Swaps in an antibody Fv against an EF-Tu C-terminal domain

A phenylalanine on a short helical turn was the most distinctive residue of the site, with a glutamate beside it and arginines on nearby strands. The target was a translation elongation factor EFTu/EF1A C-terminal domain-containing protein from Alphaproteobacteria, and the binder was an antibody Fv. Every structure and binding outcome described here was computed, and none was measured.

Target sequence: MDGDVIRIRAMIRLLGAFEGGRPSPIRGSYRPSHNFFGPADRAMMIGFIDLPEGSELRPGESMEASIAFWQAPGLDELLHPGRQWRIQEGLRLVGIGTVLAVLPPGEDQ

Starting Fv: VH: DVQLQESGPGLVKPSQSLSLTCSVTGYSITDTFLWSWIRQFPGNKLEWMGYINVEGNTKFNPSLKSRFSITRDTSKNQFFLKLNSVTTEDTATYYCTRYDFITPSLDFWGQGTSVTVSS VL: DIQLTQTTSSLSASLGDRVTISCRASQDISNELNWYQQKPDGTVKLLIYYASNLASGVPSRFTASGSGRDYSLAISNLEQEDIATYFCQQNYSLPATFGGGTKLEIK

Folding the sequences together gives this model.
Amino acid sequence: MDGDVIRIRAMIRLLGAFEGGRPSPIRGSYRPSHNFFGPADRAMMIGFIDLPEGSELRPGESMEASIAFWQAPGLDELLHPGRQWRIQEGLRLVGIGTVLAVLPPGEDQ
Amino acid sequence: DVQLQESGPGLVKPSQSLSLTCSVTGYSITDTFLWSWIRQFPGNKLEWMGYINVEGNTKFNPSLKSRFSITRDTSKNQFFLKLNSVTTEDTATYYCTRYDFITPSLDFWGQGTSVTVSS
Amino acid sequence: DIQLTQTTSSLSASLGDRVTISCRASQDISNELNWYQQKPDGTVKLLIYYASNLASGVPSRFTASGSGRDYSLAISNLEQEDIATYFCQQNYSLPATFGGGTKLEIK
Repeated sequence: MDGDVIRIRAMIRLLGAFEGGRPSPIRGSYRPSHNFFGPADRAMMIGFIDLPEGSELRPGESMEASIAFWQAPGLDELLHPGRQWRIQEGLRLVGIGTVLAVLPPGEDQ
Repeated sequence: DVQLQESGPGLVKPSQSLSLTCSVTGYSITDTFLWSWIRQFPGNKLEWMGYINVEGNTKFNPSLKSRFSITRDTSKNQFFLKLNSVTTEDTATYYCTRYDFITPSLDFWGQGTSVTVSS
Repeated sequence: DIQLTQTTSSLSASLGDRVTISCRASQDISNELNWYQQKPDGTVKLLIYYASNLASGVPSRFTASGSGRDYSLAISNLEQEDIATYFCQQNYSLPATFGGGTKLEIK
């Protein structure tokens, strides 16, 4: 059902080498862990970051991207413009997301 | 408002260890930032010493080799430096700073504390 | 390590003047270049981040530009409070490094 997903537009920044980020770019559909609660919290949101065809995001770079999150209790209260969250691979911080807009239901955005 | 304040001895004898504390108010050191130490030598040269991240992992300037460590006490909202086997070349003003991943930059600095290494 | 060179170690200028401070990196640092102001009492604050963005609370008479290896900070309409030493800093790679500083005095 379309109601199983919340879509947002976000600014995604990958950590660079100085910051201890990943060594390689991301491409295509990227499914990291999304942590809105804190570094000690193990509750993670499921979301797909879809990069434009043929593009990549390198360590240290930022890019505007669309993200589709699976619905979860309380997620709608977490997703508001300006909200920041941790992008992780396992427990490793690899990026920071910033919500730019919450998109309406459906695909007409 | 975020504030950082350094504290510790102003005078340390050669071959001893230097220990400094950074006390943070207005923000939790368990949030997503890098908590960092910078020093400034006589003659104004600034050197990045290292950071501790929210998970307690550290990165250090290679110039400090194995002499340097950073630890933290999250219950007191403090992080610490320890520099072993000091020499007069470690005489400097020491700053603790916060690094914000978004900008990315050292966006808040402590006042600095002067440390002299002398007999 | 990435070296940052500020070739001018000191400047003397008059109130109301415009000055420009340069910083050159030993390699391309992809705009990961920040500017800091250190007042005579030793206090440090962020002025400019990511080559050209003005930090919160910094007057608009501060501007900055650059890319690749070459960066600059400009201060217009100099005021007495601008007496300080200005440092550039990169966090493109480990270790982070600083320029040697440019001391600004107002005559």

Numbering is sequential along each chain. Binder residues are marked VH or VL, and unmarked residues belong to the target. In the starting model, Phe18 was surrounded by VH Trp48, Tyr51 and Tyr99 and by VL Asn91, Leu94 and Ala96. The VH CDR-H3 loop reached Glu19, Arg13 and a hydrophobic patch including Leu15 and Ile96, while VH Thr32 and Glu55 met Arg86. Each trial was built on and compared with the parent, meaning the best design up to that point.

Trial 1. VL Ala96Tyr replaced a small CDR-L3 side chain that lay against Phe18. Predicted affinity was lower, and the parent was kept. The variant could not be placed on the target with confidence. A tyrosine ring probably needed room that Phe18 already occupied.

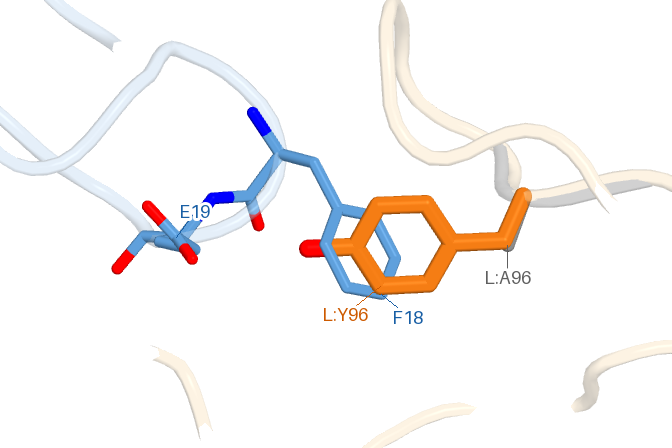
VL Ala96Tyr laid onto the parent's pose near Phe18 and Glu19, with the old side chain gray, the new one orange and target residues blue. Only one of the repeated predictions is pictured each time, with dashes for its possible hydrogen bonds; the text goes by what most predictions agree on, which may be fewer bonds.

Trial 2. VH Phe101Leu/Ile102Leu altered CDR-H3. VH Phe101 had touched Leu15, Glu19 and Leu93 and hydrogen-bonded to Arg13 through its own backbone, while VH Ile102 rested on Gln84 and Ile96. Predicted binding was stronger, and the variant became the parent. The leucines kept these contacts except that with Leu93, and VL Glu32 now lay near the like-charged Glu19. Leucines may have fitted the hydrophobic patch more comfortably, but the contacts did not explain the gain, and neither swap could be credited alone.

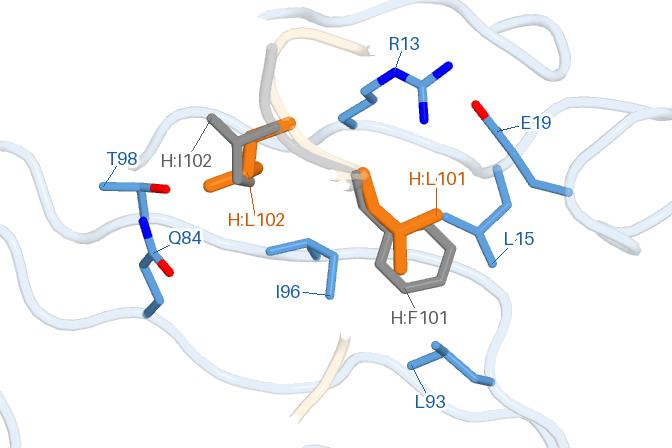
VH Phe101Leu/Ile102Leu with Arg13, Leu15, Glu19, Gln84, Leu93 and Ile96.

Trial 3. VH Lys59Leu changed a CDR-H2 residue that only grazed Gly20. The swap was predicted to be very harmful and was dropped. No reliable pose emerged. So slight a contact could not account for the loss, although the lysine may have helped support its own loop.

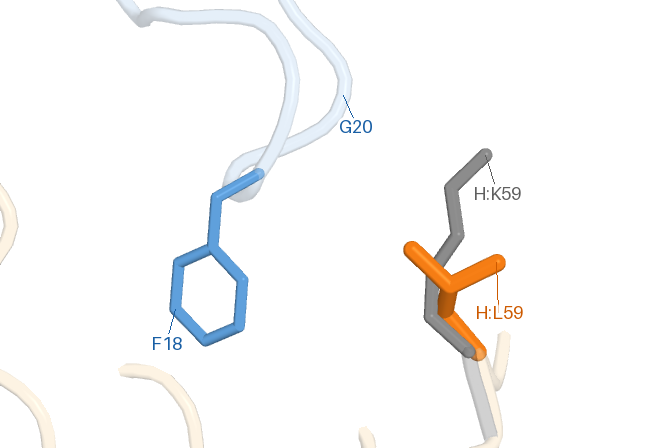
VH Lys59Leu laid onto the parent's pose near Phe18 and Gly20.

Trial 4. VH Leu101Arg/Leu102Met replaced both CDR-H3 leucines, the first lying against Leu15 and Glu19 with a backbone bond to Arg13, the second against Gln84 and Ile96. Predicted affinity was much lower, so the leucines stayed. The binding geometry became uncertain. Although arginine might pair with Glu19, it would also bring positive charge onto a greasy surface near Arg13. That was a plausible cause, though methionine may have contributed.

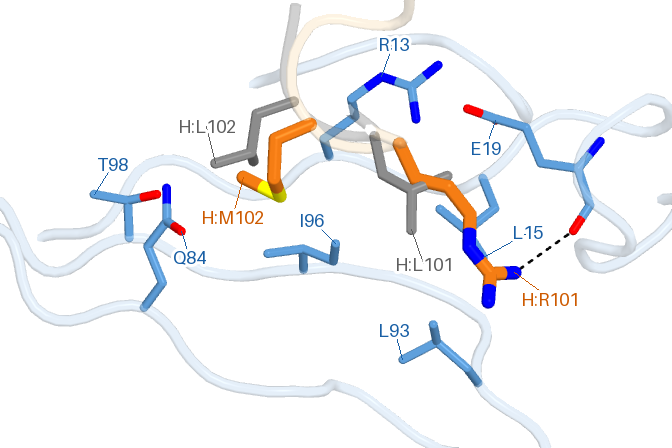
VH Leu101Arg/Leu102Met with Arg13, Leu15, Glu19, Gln84 and Ile96.

Trial 5. VL Glu32His exchanged the CDR-L1 acid that sat close to Glu19. The swap was computed to be favorable and was carried forward. The histidine settled against Gly60 and hydrogen-bonded to its backbone, while VH Thr32 lost a contact with Ile96. The benefit likely came from trading charge repulsion for a bond to the main chain, which glycine leaves accessible.

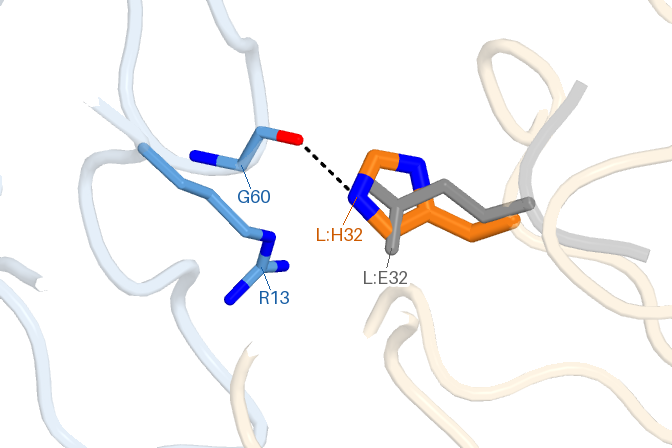
VL Glu32His with Arg13 and Gly60.

Trial 6. VH Leu101Asn/Pro104Gly changed the leucine that covered Leu15 and Glu19 and bonded to Arg13, along with the proline that leaned on Arg13. Predicted binding was far weaker, and the parent stood. The complex had no dependable model. Asparagine would cover Leu15 poorly, and glycine would loosen a loop that proline had restrained, so either could have been responsible.

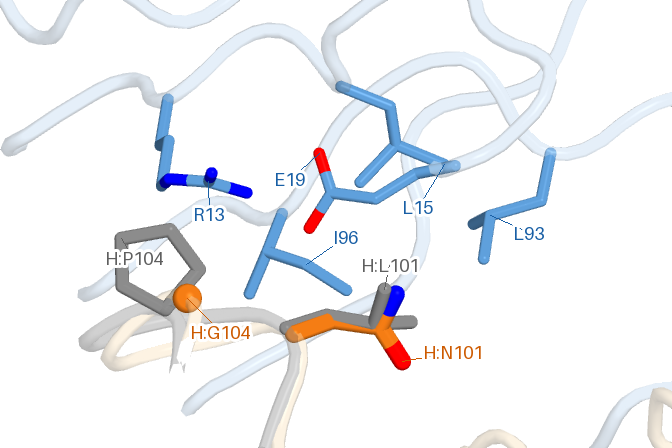
VH Leu101Asn/Pro104Gly with Arg13, Leu15 and Glu19.

Trial 7. VH Leu102Ile/Pro104Phe altered the CDR-H3 contacts with Gln84 and Ile96 and with Arg13, respectively. The pair was predicted to be strongly deleterious and was discarded. No pose was well supported. Since isoleucine had been present in the starting design, suspicion fell mainly on the exchange of a compact, rigid proline for a bulky ring.

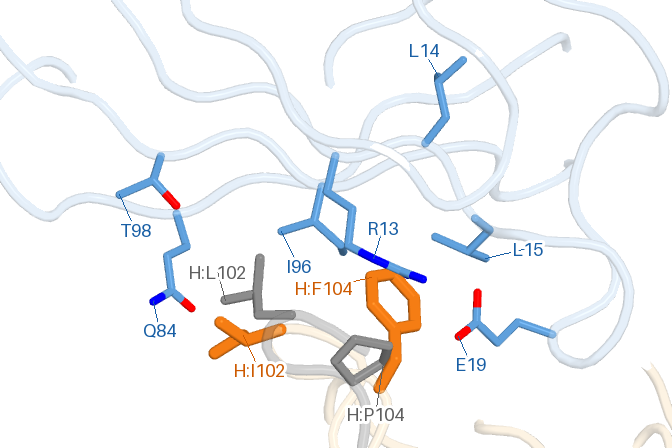
VH Leu102Ile/Pro104Phe laid onto the parent's pose near Arg13, Leu15, Gln84 and Ile96.

Trial 8. VL Ala96Ile returned to the alanine beside Phe18, this time with a branched aliphatic side chain. Predicted affinity was much lower, and alanine was retained. The Fv could not be positioned reliably. Together with the tyrosine result, this suggested that the pocket had little spare room here, even for a hydrophobic group.

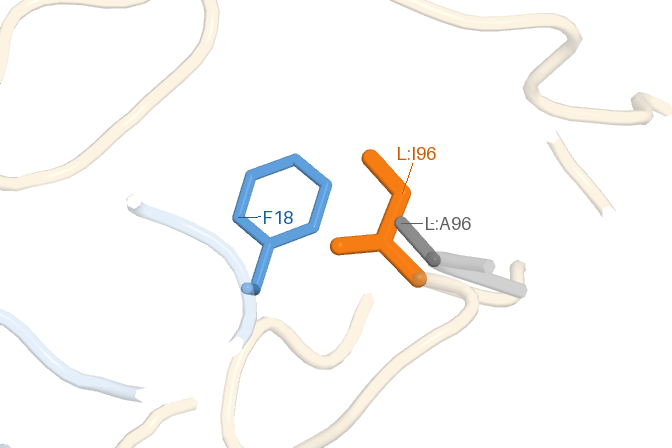
VL Ala96Ile with Phe18.

Trial 9. VH Glu55Asp/VL His32Asp shortened the CDR-H2 acid paired with Arg86 and replaced the histidine bonded to Gly60. The combination was computed to be highly unfavorable and was not kept. VH Asp55 still formed the salt bridge, but VL Asp32 made no consistent contact with the target. Losing the Gly60 bond and returning an acid to the vicinity of Glu19 seemed the likelier explanation, though the swaps were not separated.

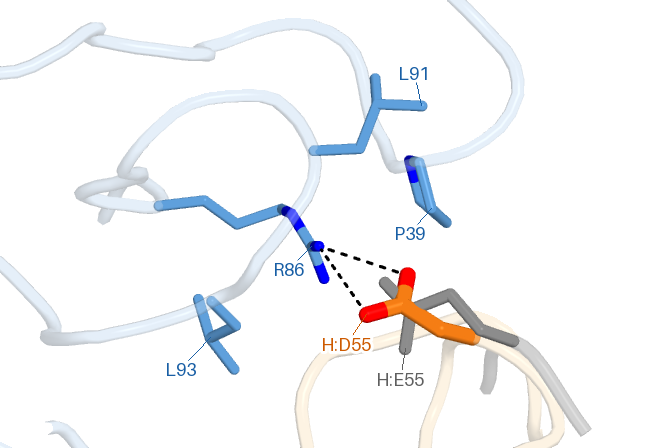
VH Glu55Asp with Pro39, Arg86, Leu91 and Leu93.

Trial 10. VH Tyr99Leu/VL Leu94Gly changed two walls of the Phe18 pocket. The CDR-H3 tyrosine had lain against Phe18 and Glu19 and hydrogen-bonded to the latter, and the CDR-L3 leucine had touched Phe18. Predicted binding was much weaker, leaving the parent in place. The pose was uncertain. Leucine cannot replace the tyrosine's hydrogen bond and glycine offers no side chain, so both swaps probably eroded the pocket.

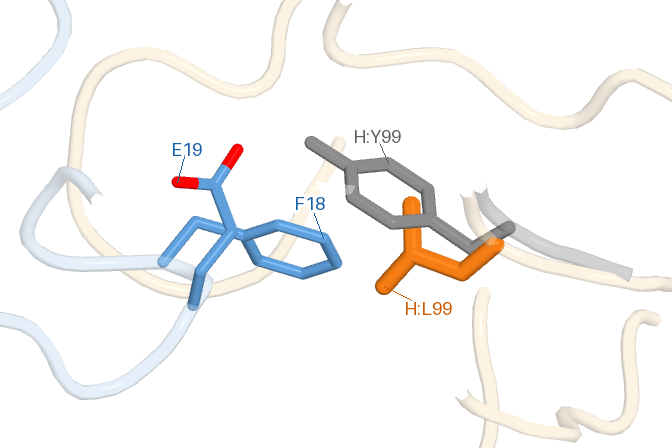
VH Tyr99Leu laid onto the parent's pose near Phe18 and Glu19.

Trial 11. VH Tyr99Lys/VL Ala96Met replaced the same tyrosine, which spanned Phe18 and Glu19, and the alanine adjoining Phe18. These swaps were predicted to be very harmful and were rejected. No convincing complex was obtained. Lysine could in principle pair with Glu19, but it lacks a flat face for Phe18. Methionine also enlarged a position that had already resisted larger residues, so the loss could not be assigned to lysine.

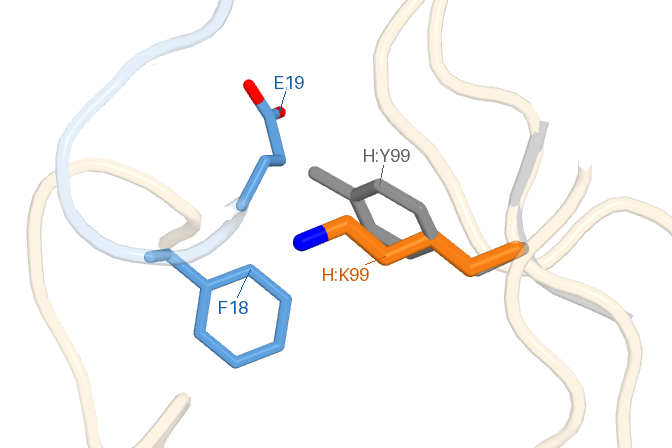
VH Tyr99Lys laid onto the parent's pose near Phe18 and Glu19.

Trial 12. VH Thr32Asp/Val54Pro changed a CDR-H1 threonine hydrogen-bonded to Arg86 and a CDR-H2 valine resting on Pro39. Predicted affinity was higher, and this design became the parent. VH Asp32 lay against Arg86 and formed a salt bridge with it, while VH Pro54 maintained the Pro39 contact. A closer fit around the arginine, a stiffer CDR-H2, or both may have helped.

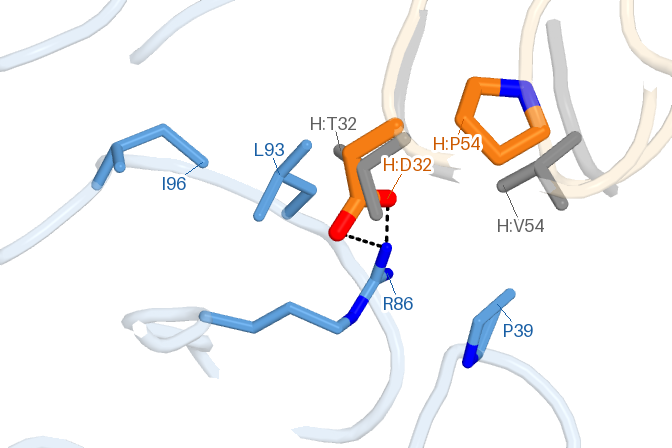
VH Thr32Asp/Val54Pro with Pro39, Arg86, Leu93 and Ile96.

Trial 13. VL Ser93Asp placed an acid at a CDR-L3 position that had only brushed Phe18. The swap was predicted to be neutral, and the parent was unchanged. The aspartate made marginal contact with Ala17 and Phe18. It apparently sat too far out on the rim for its charge to matter.

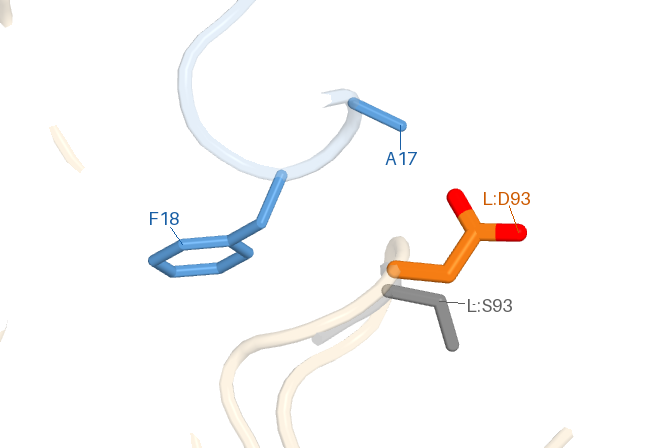
VL Ser93Asp with Ala17 and Phe18.

Trial 14. VH Asp32Asn/Leu102Ile removed the charge from the aspartate paired with Arg86 and reshaped the side chain on Gln84 and Ile96. Predicted binding was about the same, so the parent was retained. VH Asn32 hydrogen-bonded to Arg86 and touched both it and Ile96, and VH Ile102 kept the leucine's contacts. VH Glu55 also reached Pro39, and VH Leu101 reached Ile96. The salt bridge at VH position 32 thus appeared dispensable, although the added packing may have offset its loss.

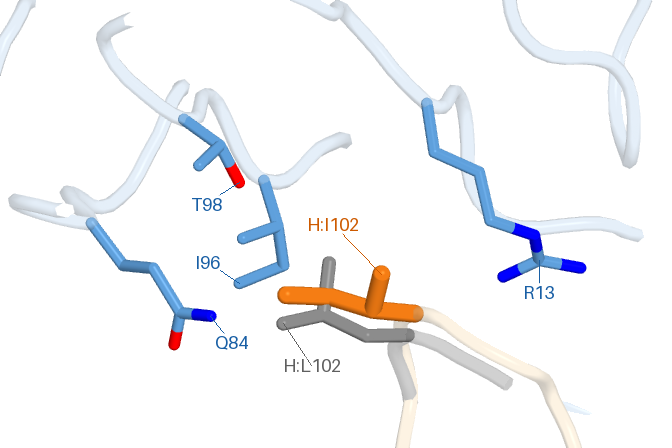
VH Leu102Ile with Arg13, Gln84, Ile96 and Thr98.

Trial 15. VH Leu102Val shortened the side chain lying on Gln84 and Ile96. The swap was predicted to be harmless but offered no advantage and was not adopted. Valine touched only Ile96, which VH Leu101 now contacted as well. Covering Ile96 seemed to matter more than reaching Gln84.

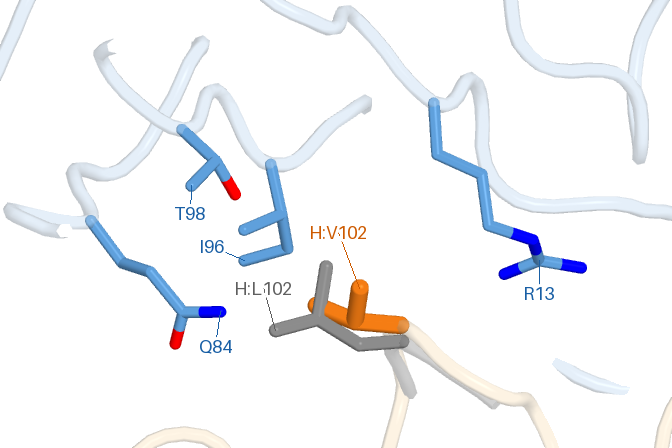
VH Leu102Val with Arg13, Gln84, Ile96 and Thr98.

Trial 16. VL Tyr92Asn replaced a CDR-L3 aromatic residue that barely reached Ala17 and Phe18. Predicted affinity was essentially unchanged, and the parent remained. Asparagine made the same faint contacts, suggesting that the ring had contributed little to the interface.

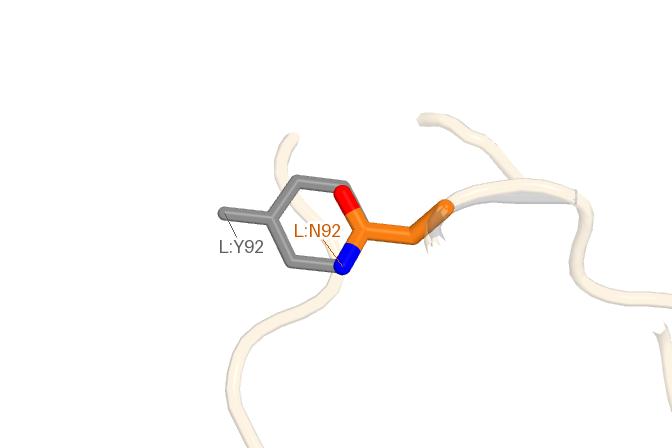
VL Tyr92Asn, with no target residue close enough to be drawn.

Trial 17. VH Leu34Ser/VL Ser93Pro changed a CDR-H1 leucine that pressed against Glu19 and the serine at the edge of Phe18. The pair was computed to be strongly unfavorable and was set aside. No trustworthy pose resulted. Serine may have left a gap beside Glu19, or proline may have distorted CDR-L3, a risk that the earlier aspartate did not carry.

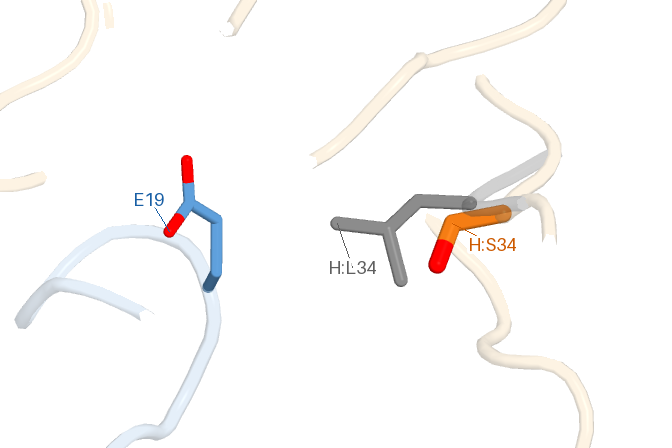
VH Leu34Ser laid onto the parent's pose near Glu19.

The best design overall came from trial 12 and carried VH Thr32Asp/Val54Pro/Phe101Leu/Ile102Leu and VL Glu32His. Its predicted binding was far stronger than that of the starting Fv, and its interface was modelled with confidence.

Final Fv: VH: DVQLQESGPGLVKPSQSLSLTCSVTGYSITDDFLWSWIRQFPGNKLEWMGYINPEGNTKFNPSLKSRFSITRDTSKNQFFLKLNSVTTEDTATYYCTRYDLLTPSLDFWGQGTSVTVSS VL: DIQLTQTTSSLSASLGDRVTISCRASQDISNHLNWYQQKPDGTVKLLIYYASNLASGVPSRFTASGSGRDYSLAISNLEQEDIATYFCQQNYSLPATFGGGTKLEIK

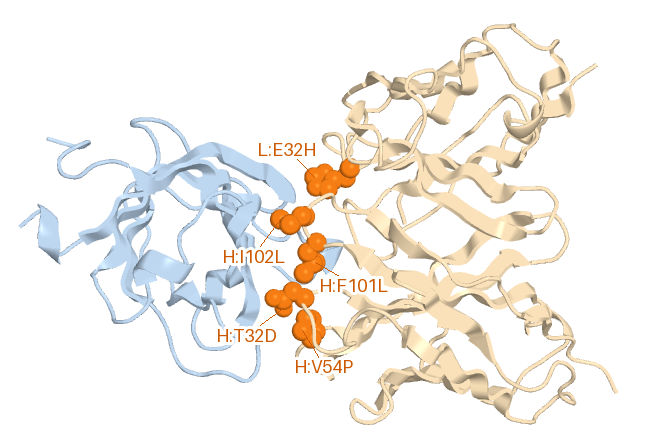
The whole final complex, with the target pale blue, the binder pale orange and side chains that differ from the start as orange spheres.

The predictions favored a snug pocket for Phe18, lined by aromatic VH Trp48, Tyr51 and Tyr99 and by VL Asn91, Leu94 and a small Ala96. VH Tyr51 also bonded to the Phe18 backbone, and Glu19 was met by the hydroxyl of VH Tyr99 and the side chain of VH Leu34. Over Leu15 and Ile96, they favored aliphatic residues: leucine at VH 101 and leucine, isoleucine or valine at VH 102, with VH Pro104 against Arg13. Arg86 suited an acid at VH 55 and aspartate or asparagine at VH 32, with VH Pro54 on Pro39 nearby. Histidine at VL 32 supplied a hydrogen bond to the Gly60 backbone.

The predictions argued against enlarging VL Ala96, placing an acid at VL 32, and replacing VH Lys59 with leucine despite its slight contact. On the weaker evidence of paired swaps, they also disfavored polar or charged residues at VH 101, loss of VH Tyr99 or Pro104, shrinking VH Leu34 or VL Leu94, and proline at VL 93. The rim positions VL 92 and 93 accepted asparagine and aspartate, respectively, with no predicted gain.